The target is RelE, a bacterial toxin from an addiction module, or toxin-antitoxin system. Its sequence is: MENYKPYFAPEFLKQTEKHQHLKKILAKKVRLLCENPYANCKSELLVGELKGLRSARVTKSFRIIFTICEECRNRKFQNLVGCSNTICKEMDLKTTIFLTFGTHDMAYSKKPSIK

The site is a largely hydrophobic patch on a strand and neighbouring helices, bordered by positively charged side chains. The binder is a nanobody, numbered sequentially along its chain, whose binding loops are CDR1, CDR2 and CDR3. It starts as: QVQLQESGGGLVQAGDSLRLSCAASGRTPYTFNMGWFRQAPGKEREFVAASSFLTYYADSVKGRFTISRNNAKNTVYLQMNSLKPEDTAVYYCVAGPIYDGDGEPSRSNFDYWGQGTQVTVSS

Every structure and binding outcome here is a computational prediction, not a measurement. Substitutions are always in the binder, and the residues they touch are the target's. Each mutant is compared with the parent, the best design so far, and is set aside unless it improves on it.

What is the predicted effect on binding of isoleucine in place of Pro29 and valine in place of Phe53? Pro29, in CDR1, has no steady contact, while Phe53, in CDR2, rests against the target's Phe12, Thr16, Leu26 and Ala27.

Result: Negative. The mutant cannot be placed reliably on the target. Valine may fill the hydrophobic patch less well, but the substitutions cannot be judged separately.

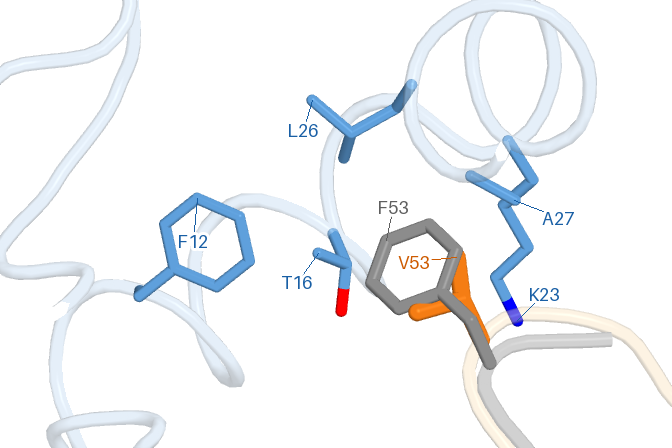
Valine in place of Phe53 near the target's Phe12, Thr16, Leu26 and Ala27, with the old side chain gray, the new one orange and target residues blue. The close-ups each come from a single predicted structure, whose polar contacts are dashed; the text goes by what most predictions agree on, which may be fewer bonds.

What affinity change is expected with isoleucine in place of Pro29 and phenylalanine in place of Ile98? Pro29 makes no lasting contact, and Ile98, in CDR3, lies against the target's Val30 and Arg31.

Result: An increase, making this mutant the parent. The binder shifts, Phe98 meets Pro6, Phe8 and Val30, and the binder's Arg27 gains a salt bridge to Asp92. Ile29 has no steady contact, so the ring's reach is the likelier explanation, though it is not tested alone.

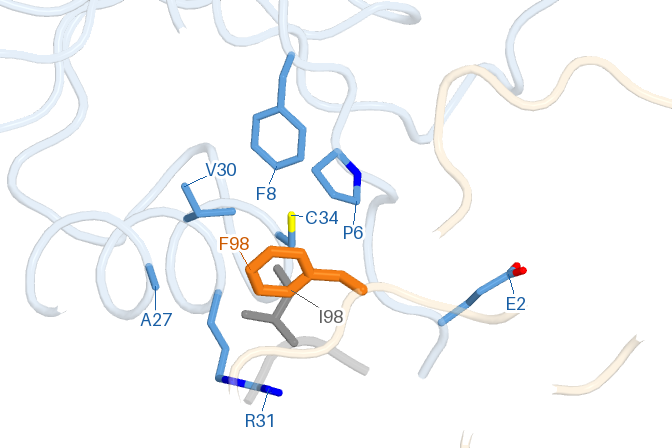
Phenylalanine in place of Ile98, with the target's Pro6, Phe8, Val30 and Arg31.

True or false: valine in place of Phe53 is predicted to weaken binding. The ring now touches the target's Phe8, Phe12, Thr16, Leu26 and Ala27.

Result: True. Valine keeps only Phe8 and Ala27, and the binder's Arg27 loses its salt bridge. In this pose, the shorter side chain seems to leave the patch underfilled.

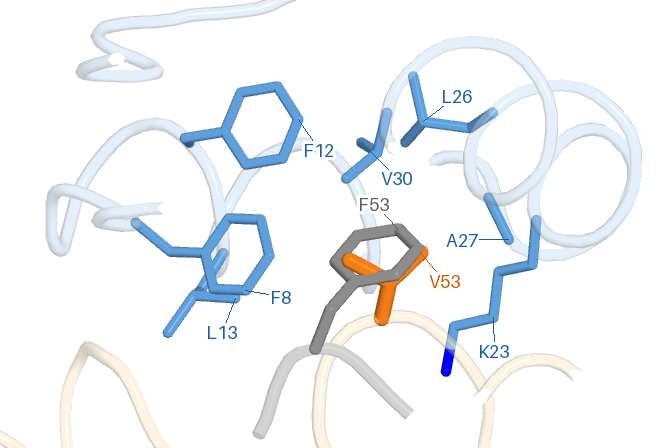
Valine in place of Phe53, with the target's Phe8, Phe12, Leu26 and Ala27.

How does valine in place of Thr31 affect modelled binding? This CDR1 threonine lies along the target's Lys5, Pro6 and Tyr7.

Result: Negatively. Valine holds on to Tyr7 alone. The side chains are similar in size, so threonine's hydroxyl may suit this partly polar strand better than a methyl does.

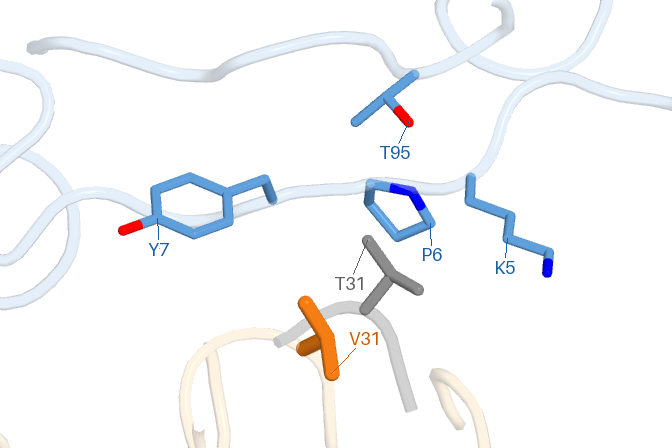
Valine in place of Thr31, with the target's Lys5, Pro6 and Tyr7.

What is the expected affinity change for threonine in place of Phe98 and valine in place of Gly101? Phe98 covers the target's Pro6, Phe8 and Val30, while Gly101, also in CDR3, has no steady partner.

Result: A large decrease, with no dependable pose. Threonine offers far less hydrophobic surface and valine could restrict the loop, so either might be responsible.

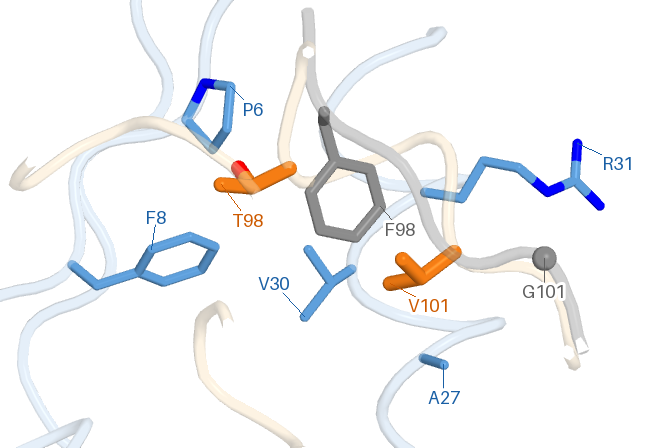
Threonine in place of Phe98 and valine in place of Gly101, with the target's Pro6, Phe8 and Val30.

True or false: glutamate in place of Leu54 makes a weaker predicted binder. This CDR2 leucine only grazes the target's Ala27.

Result: True, much weaker, and the pose becomes uncertain. So slight a contact does not explain the loss. Despite the target's nearby lysines, a charge may be costly at the edge of the hydrophobic patch.

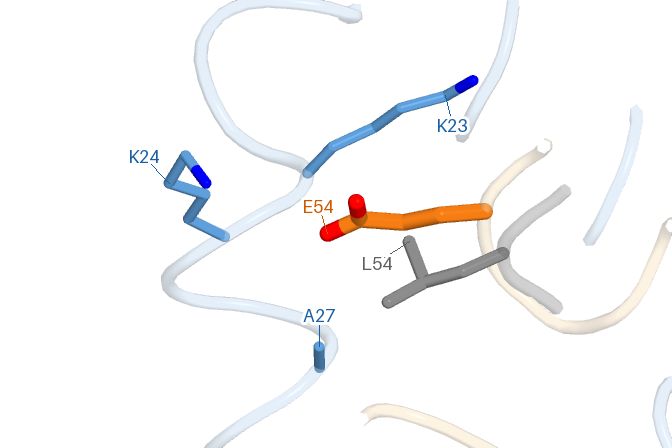
Glutamate in place of Leu54, with the target's Lys23, Lys24 and Ala27.

What is the computed effect on binding of arginine in place of Thr31 and leucine in place of Phe98? Thr31 touches the target's Lys5, Pro6 and Tyr7, and Phe98 touches Pro6, Phe8 and Val30.

Result: Strongly negative. No trustworthy pose emerges. Arginine would bring bulk and a like charge toward Lys5, while leucine lacks the flat ring; either or both could matter.

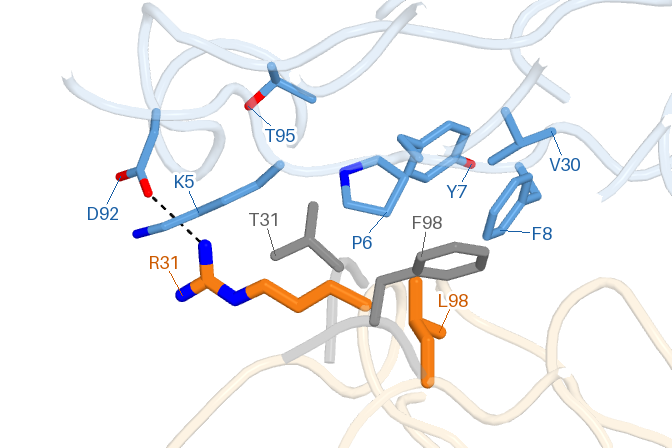
Arginine in place of Thr31 and leucine in place of Phe98, with the target's Lys5, Pro6, Tyr7, Phe8 and Val30.

How is affinity expected to change with leucine in place of Ser52 and threonine in place of Phe53? Ser52, in CDR2, just brushes the target's Phe8, while Phe53 spans the patch from Phe8 to Ala27.

Result: It falls sharply, and the binding position is unresolved. Leucine may crowd the loop, or threonine may be too small and polar for the patch.

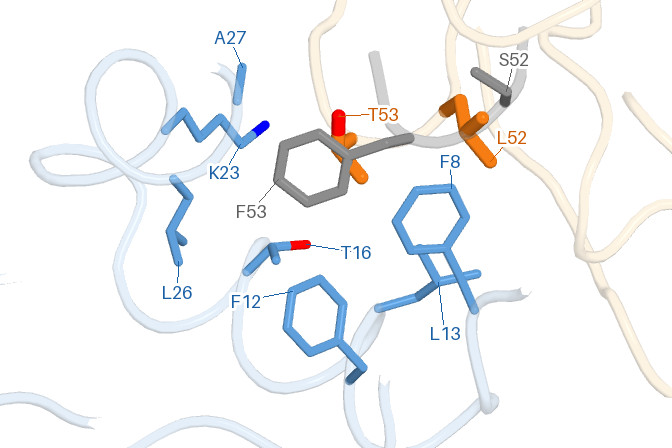
Leucine in place of Ser52 and threonine in place of Phe53, with the target's Phe8, Phe12, Thr16 and Leu26.

True or false: asparagine in place of Tyr30 lowers predicted affinity. This CDR1 tyrosine leans on the target's Tyr7 and Met91 and hydrogen-bonds to Glu90.

Result: True. Asparagine keeps Tyr7 and forms hydrogen bonds with the backbone of Phe8, but loses Met91 and Glu90. The new bonds apparently do not make up for tyrosine's reach and surface.

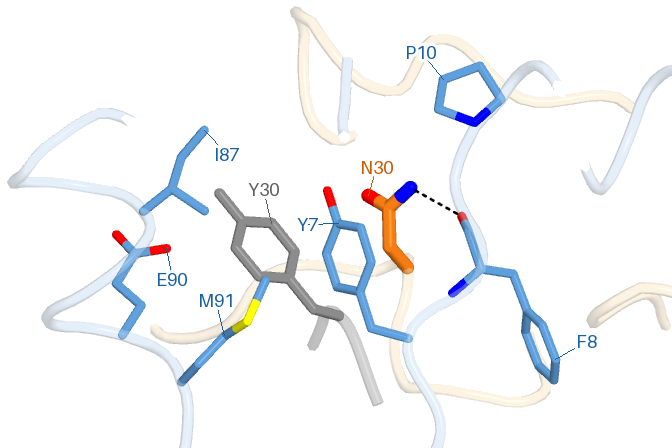
Asparagine in place of Tyr30, with the target's Tyr7, Phe8, Glu90 and Met91.

What effect does alanine in place of Phe32 have on predicted binding? This CDR1 ring touches the target's Phe8 in the starting design but has no steady contact in the parent.

Result: Positive, and the mutant becomes the parent. The pose shifts, with Ala32 against Phe8 and the binder's Ile29 against Glu90 and Met91. The binder's Tyr30 trades Tyr7 and Met91 for new partners, including Lys5. Removing the bulky ring probably lets the loop settle into a better fit.

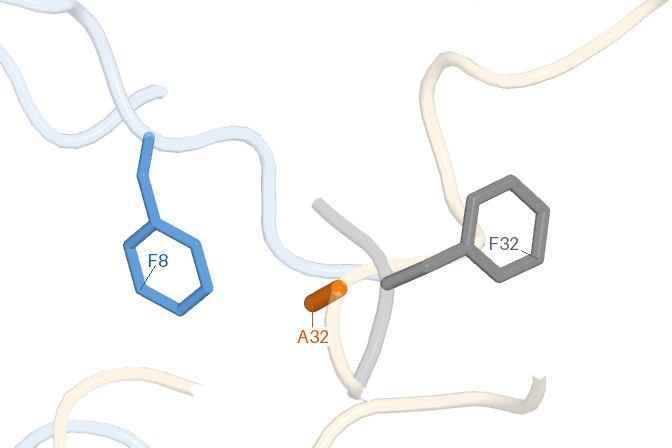
Alanine in place of Phe32 beside the target's Phe8, with the designs superimposed.

What affinity change is expected for valine in place of Phe53 in this parent? The ring contacts the target's Phe8, Phe12, Leu26, Ala27 and Val30, and the residue's backbone hydrogen-bonds to Lys23.

Result: None to speak of, so the parent stays. Valine retains Phe8, Leu26 and Ala27. The binder's framework residue Asn71 gains a hydrogen bond to the Phe8 backbone, while its Tyr30 loses hydrogen bonds. Gains may offset losses here, so a substitution's cost seems to depend on the surrounding pose.

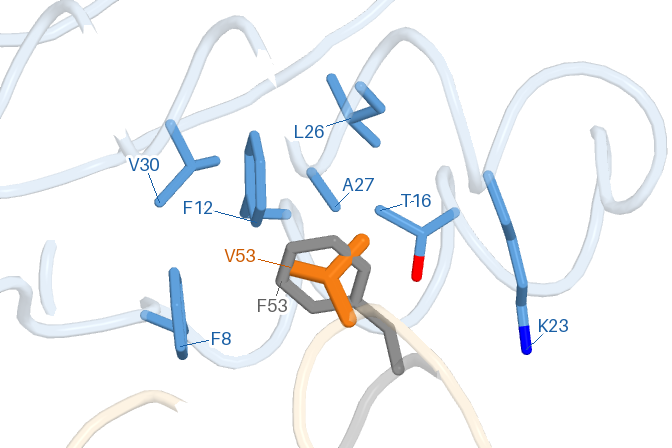
Valine in place of Phe53, with the target's Phe8, Phe12, Leu26, Ala27 and Val30.

True or false: threonine in place of Tyr30 with glutamine in place of Phe53 weakens modelled binding. Tyr30 now touches the target's Lys5 and hydrogen-bonds to Thr95 and the Asp92 backbone, while Phe53 fills the hydrophobic patch.

Result: True, by a wide margin, and no pose is convincing. Threonine probably cannot reach tyrosine's partners, and glutamine would put a polar amide among hydrophobic groups. Their shares of the loss are unknown.

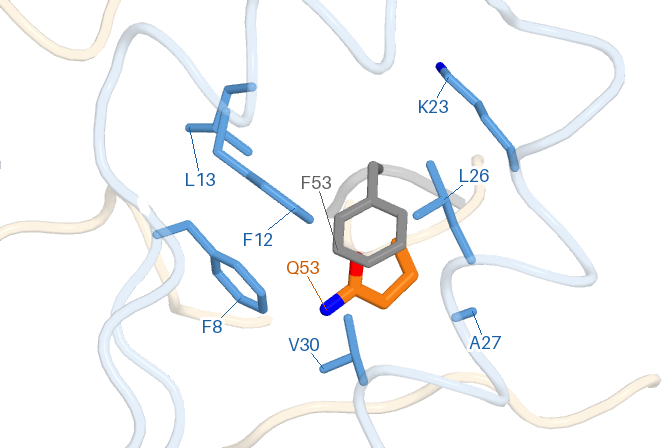
Glutamine in place of Phe53, with the target's Phe8, Phe12, Leu26 and Val30 and the designs superimposed.

What is the predicted effect of tyrosine in place of Arg27 and leucine in place of Phe53? Arg27, in CDR1, sits near the target's like-charged Lys5 but forms a salt bridge with Asp92 and a hydrogen bond to the Glu90 backbone. Phe53 occupies the patch around Phe8 and Phe12.

Result: Strongly negative. Tyr27 touches only Met91, and the binder's Ile29 loses Glu90 and Met91. Leu53 still meets Phe8, Thr16, Leu26 and Ala27, which suggests, without proving, that the lost polar anchor matters more.

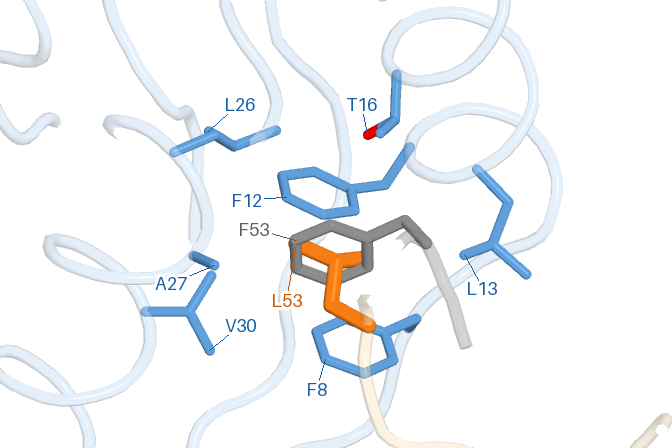
Leucine in place of Phe53, with the target's Phe8, Thr16, Leu26 and Ala27.

What is the expected affinity change with valine in place of Ile29 and isoleucine in place of Phe98? Ile29 rests on the target's Glu90 and Met91, and Phe98 on Pro6, Phe8, Ala27 and Val30.

Result: A large decrease, without a reliable pose. Both side chains stay hydrophobic but shrink, which may loosen the packing at either position.

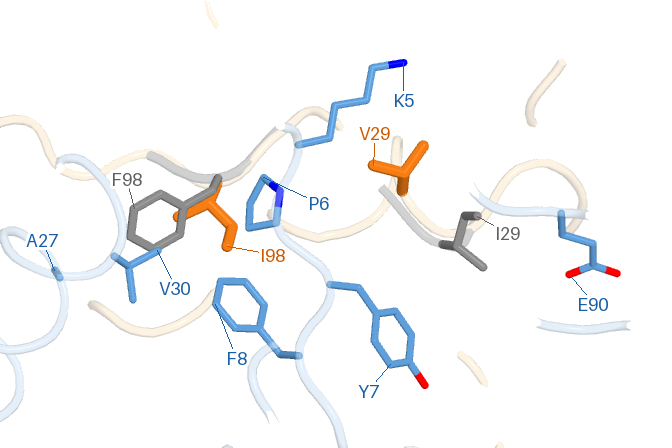
Valine in place of Ile29 and isoleucine in place of Phe98, with the target's Pro6, Phe8, Val30 and Glu90 and the designs superimposed.

True or false: tyrosine in place of Phe53 is computed to weaken binding. The parent's ring sits among the target's Phe8, Phe12, Leu26, Ala27 and Val30.

Result: True, greatly, and the mutant cannot be positioned with confidence. Only a hydroxyl is added, so the patch probably lacks either room or a hydrogen-bond partner for it.

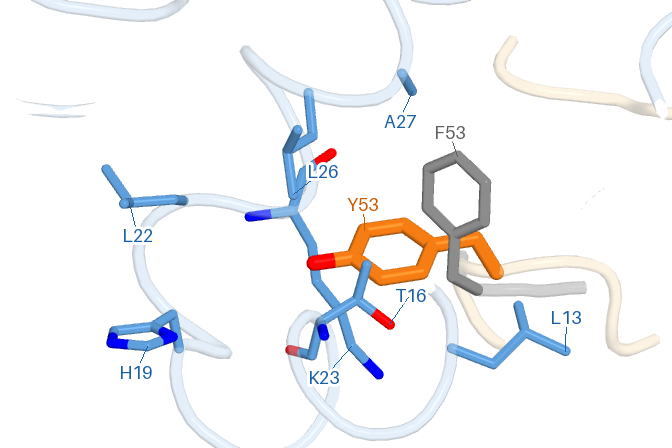
Tyrosine in place of Phe53, with the target's Thr16, Lys23, Leu26 and Ala27 and the designs superimposed.

How do leucine in place of Phe53 and tryptophan in place of Asp100 affect predicted binding? Phe53 lies in the hydrophobic patch, and Asp100, in CDR3, forms a salt bridge with the target's Arg31.

Result: Very negatively. Leu53 touches Phe12, Thr16, Leu26 and Ala27 but not Phe8. Trp100 lies against Arg31 but cannot pair with its charge. The missing salt bridge is a plausible cause, though leucine may contribute.

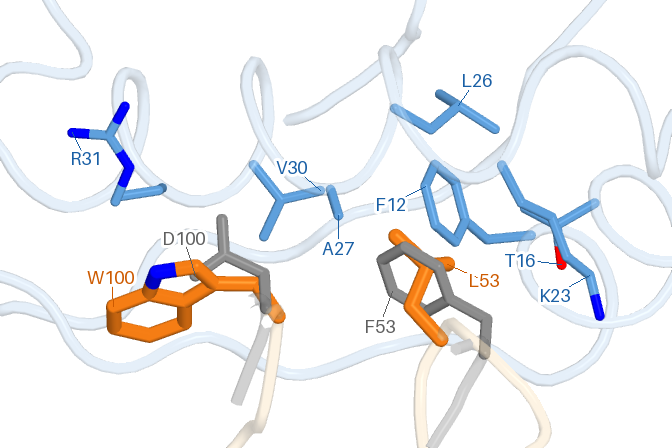
Leucine in place of Phe53 and tryptophan in place of Asp100, with the target's Phe12, Thr16, Leu26 and Arg31.

What affinity change is expected from valine in place of Ala32 and leucine in place of Phe53? Both old residues touch the target's Phe8, and Phe53 also reaches Phe12, Leu26, Ala27 and Val30.

Result: An increase, so this mutant is the new parent. Val32 sits against Phe8, and Leu53 against Phe8, Phe12, Thr16 and Val30. Growing one side chain while trimming the other may give a snugger fit around Phe8, but neither earns the credit alone.

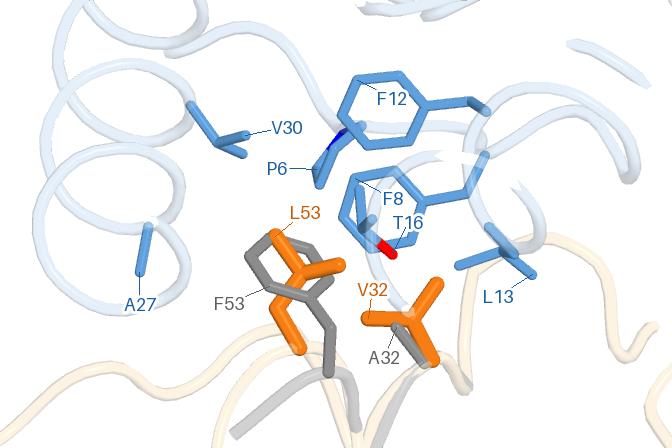
Valine in place of Ala32 and leucine in place of Phe53, with the target's Phe8, Phe12, Thr16 and Val30.

True or false: alanine in place of Val32 with glycine in place of Ser52 gives a weaker predicted binder. Val32 presses on the target's Phe8, and Ser52 has no steady contact.

Result: True. Ala32 hardly reaches Phe8, Gly52 finds no partner, and the binder's Tyr30 loses Asp92. Thinner packing on Phe8 could explain this, as could a more flexible CDR2.

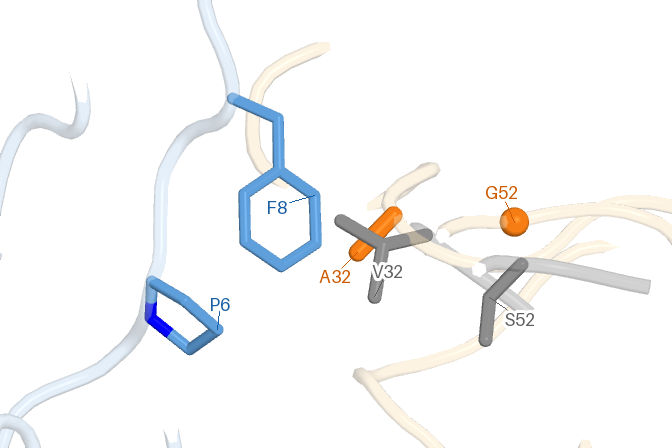
Alanine in place of Val32 and glycine in place of Ser52, with the target's Pro6 and Phe8.

The best design overall carries Ile29, Val32, Leu53 and Phe98. It has a confidently modelled interface and is predicted to bind far better than the starting nanobody. Its sequence is: QVQLQESGGGLVQAGDSLRLSCAASGRTIYTVNMGWFRQAPGKEREFVAASSLLTYYADSVKGRFTISRNNAKNTVYLQMNSLKPEDTAVYYCVAGPFYDGDGEPSRSNFDYWGQGTQVTVSS

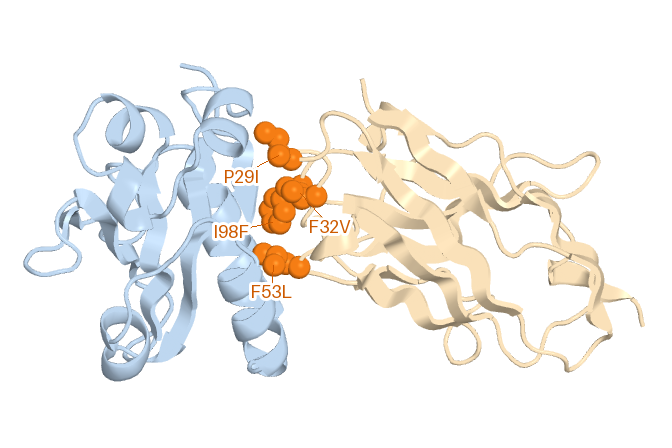
The final complex, with the target pale blue, the binder pale orange and side chains that differ from the start shown as orange spheres.

The predictions favor a hydrophobic core fitted around the target's Phe8 and Val30. In the binder, that means phenylalanine at 98, a small hydrophobic side chain at 32 and a nonpolar one at 53, with Val32 and Leu53 the best pairing tried. Around this core they favor keeping the binder's Ile29 against Tyr7, Glu90 and Met91, its Tyr30 bonded to Asp92 and Thr95, and threonine at 31. At the rim, salt bridges join the binder's Arg27, Asp100 and Asp102 to the target's Asp92, Arg31 and Lys24 respectively.

The predictions argue against a bulky ring at binder position 32, a polar group at 53, glutamate at 54 and a shorter side chain at 30. Shrinking Phe98 or giving up the charges at 27 and 100 also looks unfavorable, although the evidence there comes only from paired substitutions.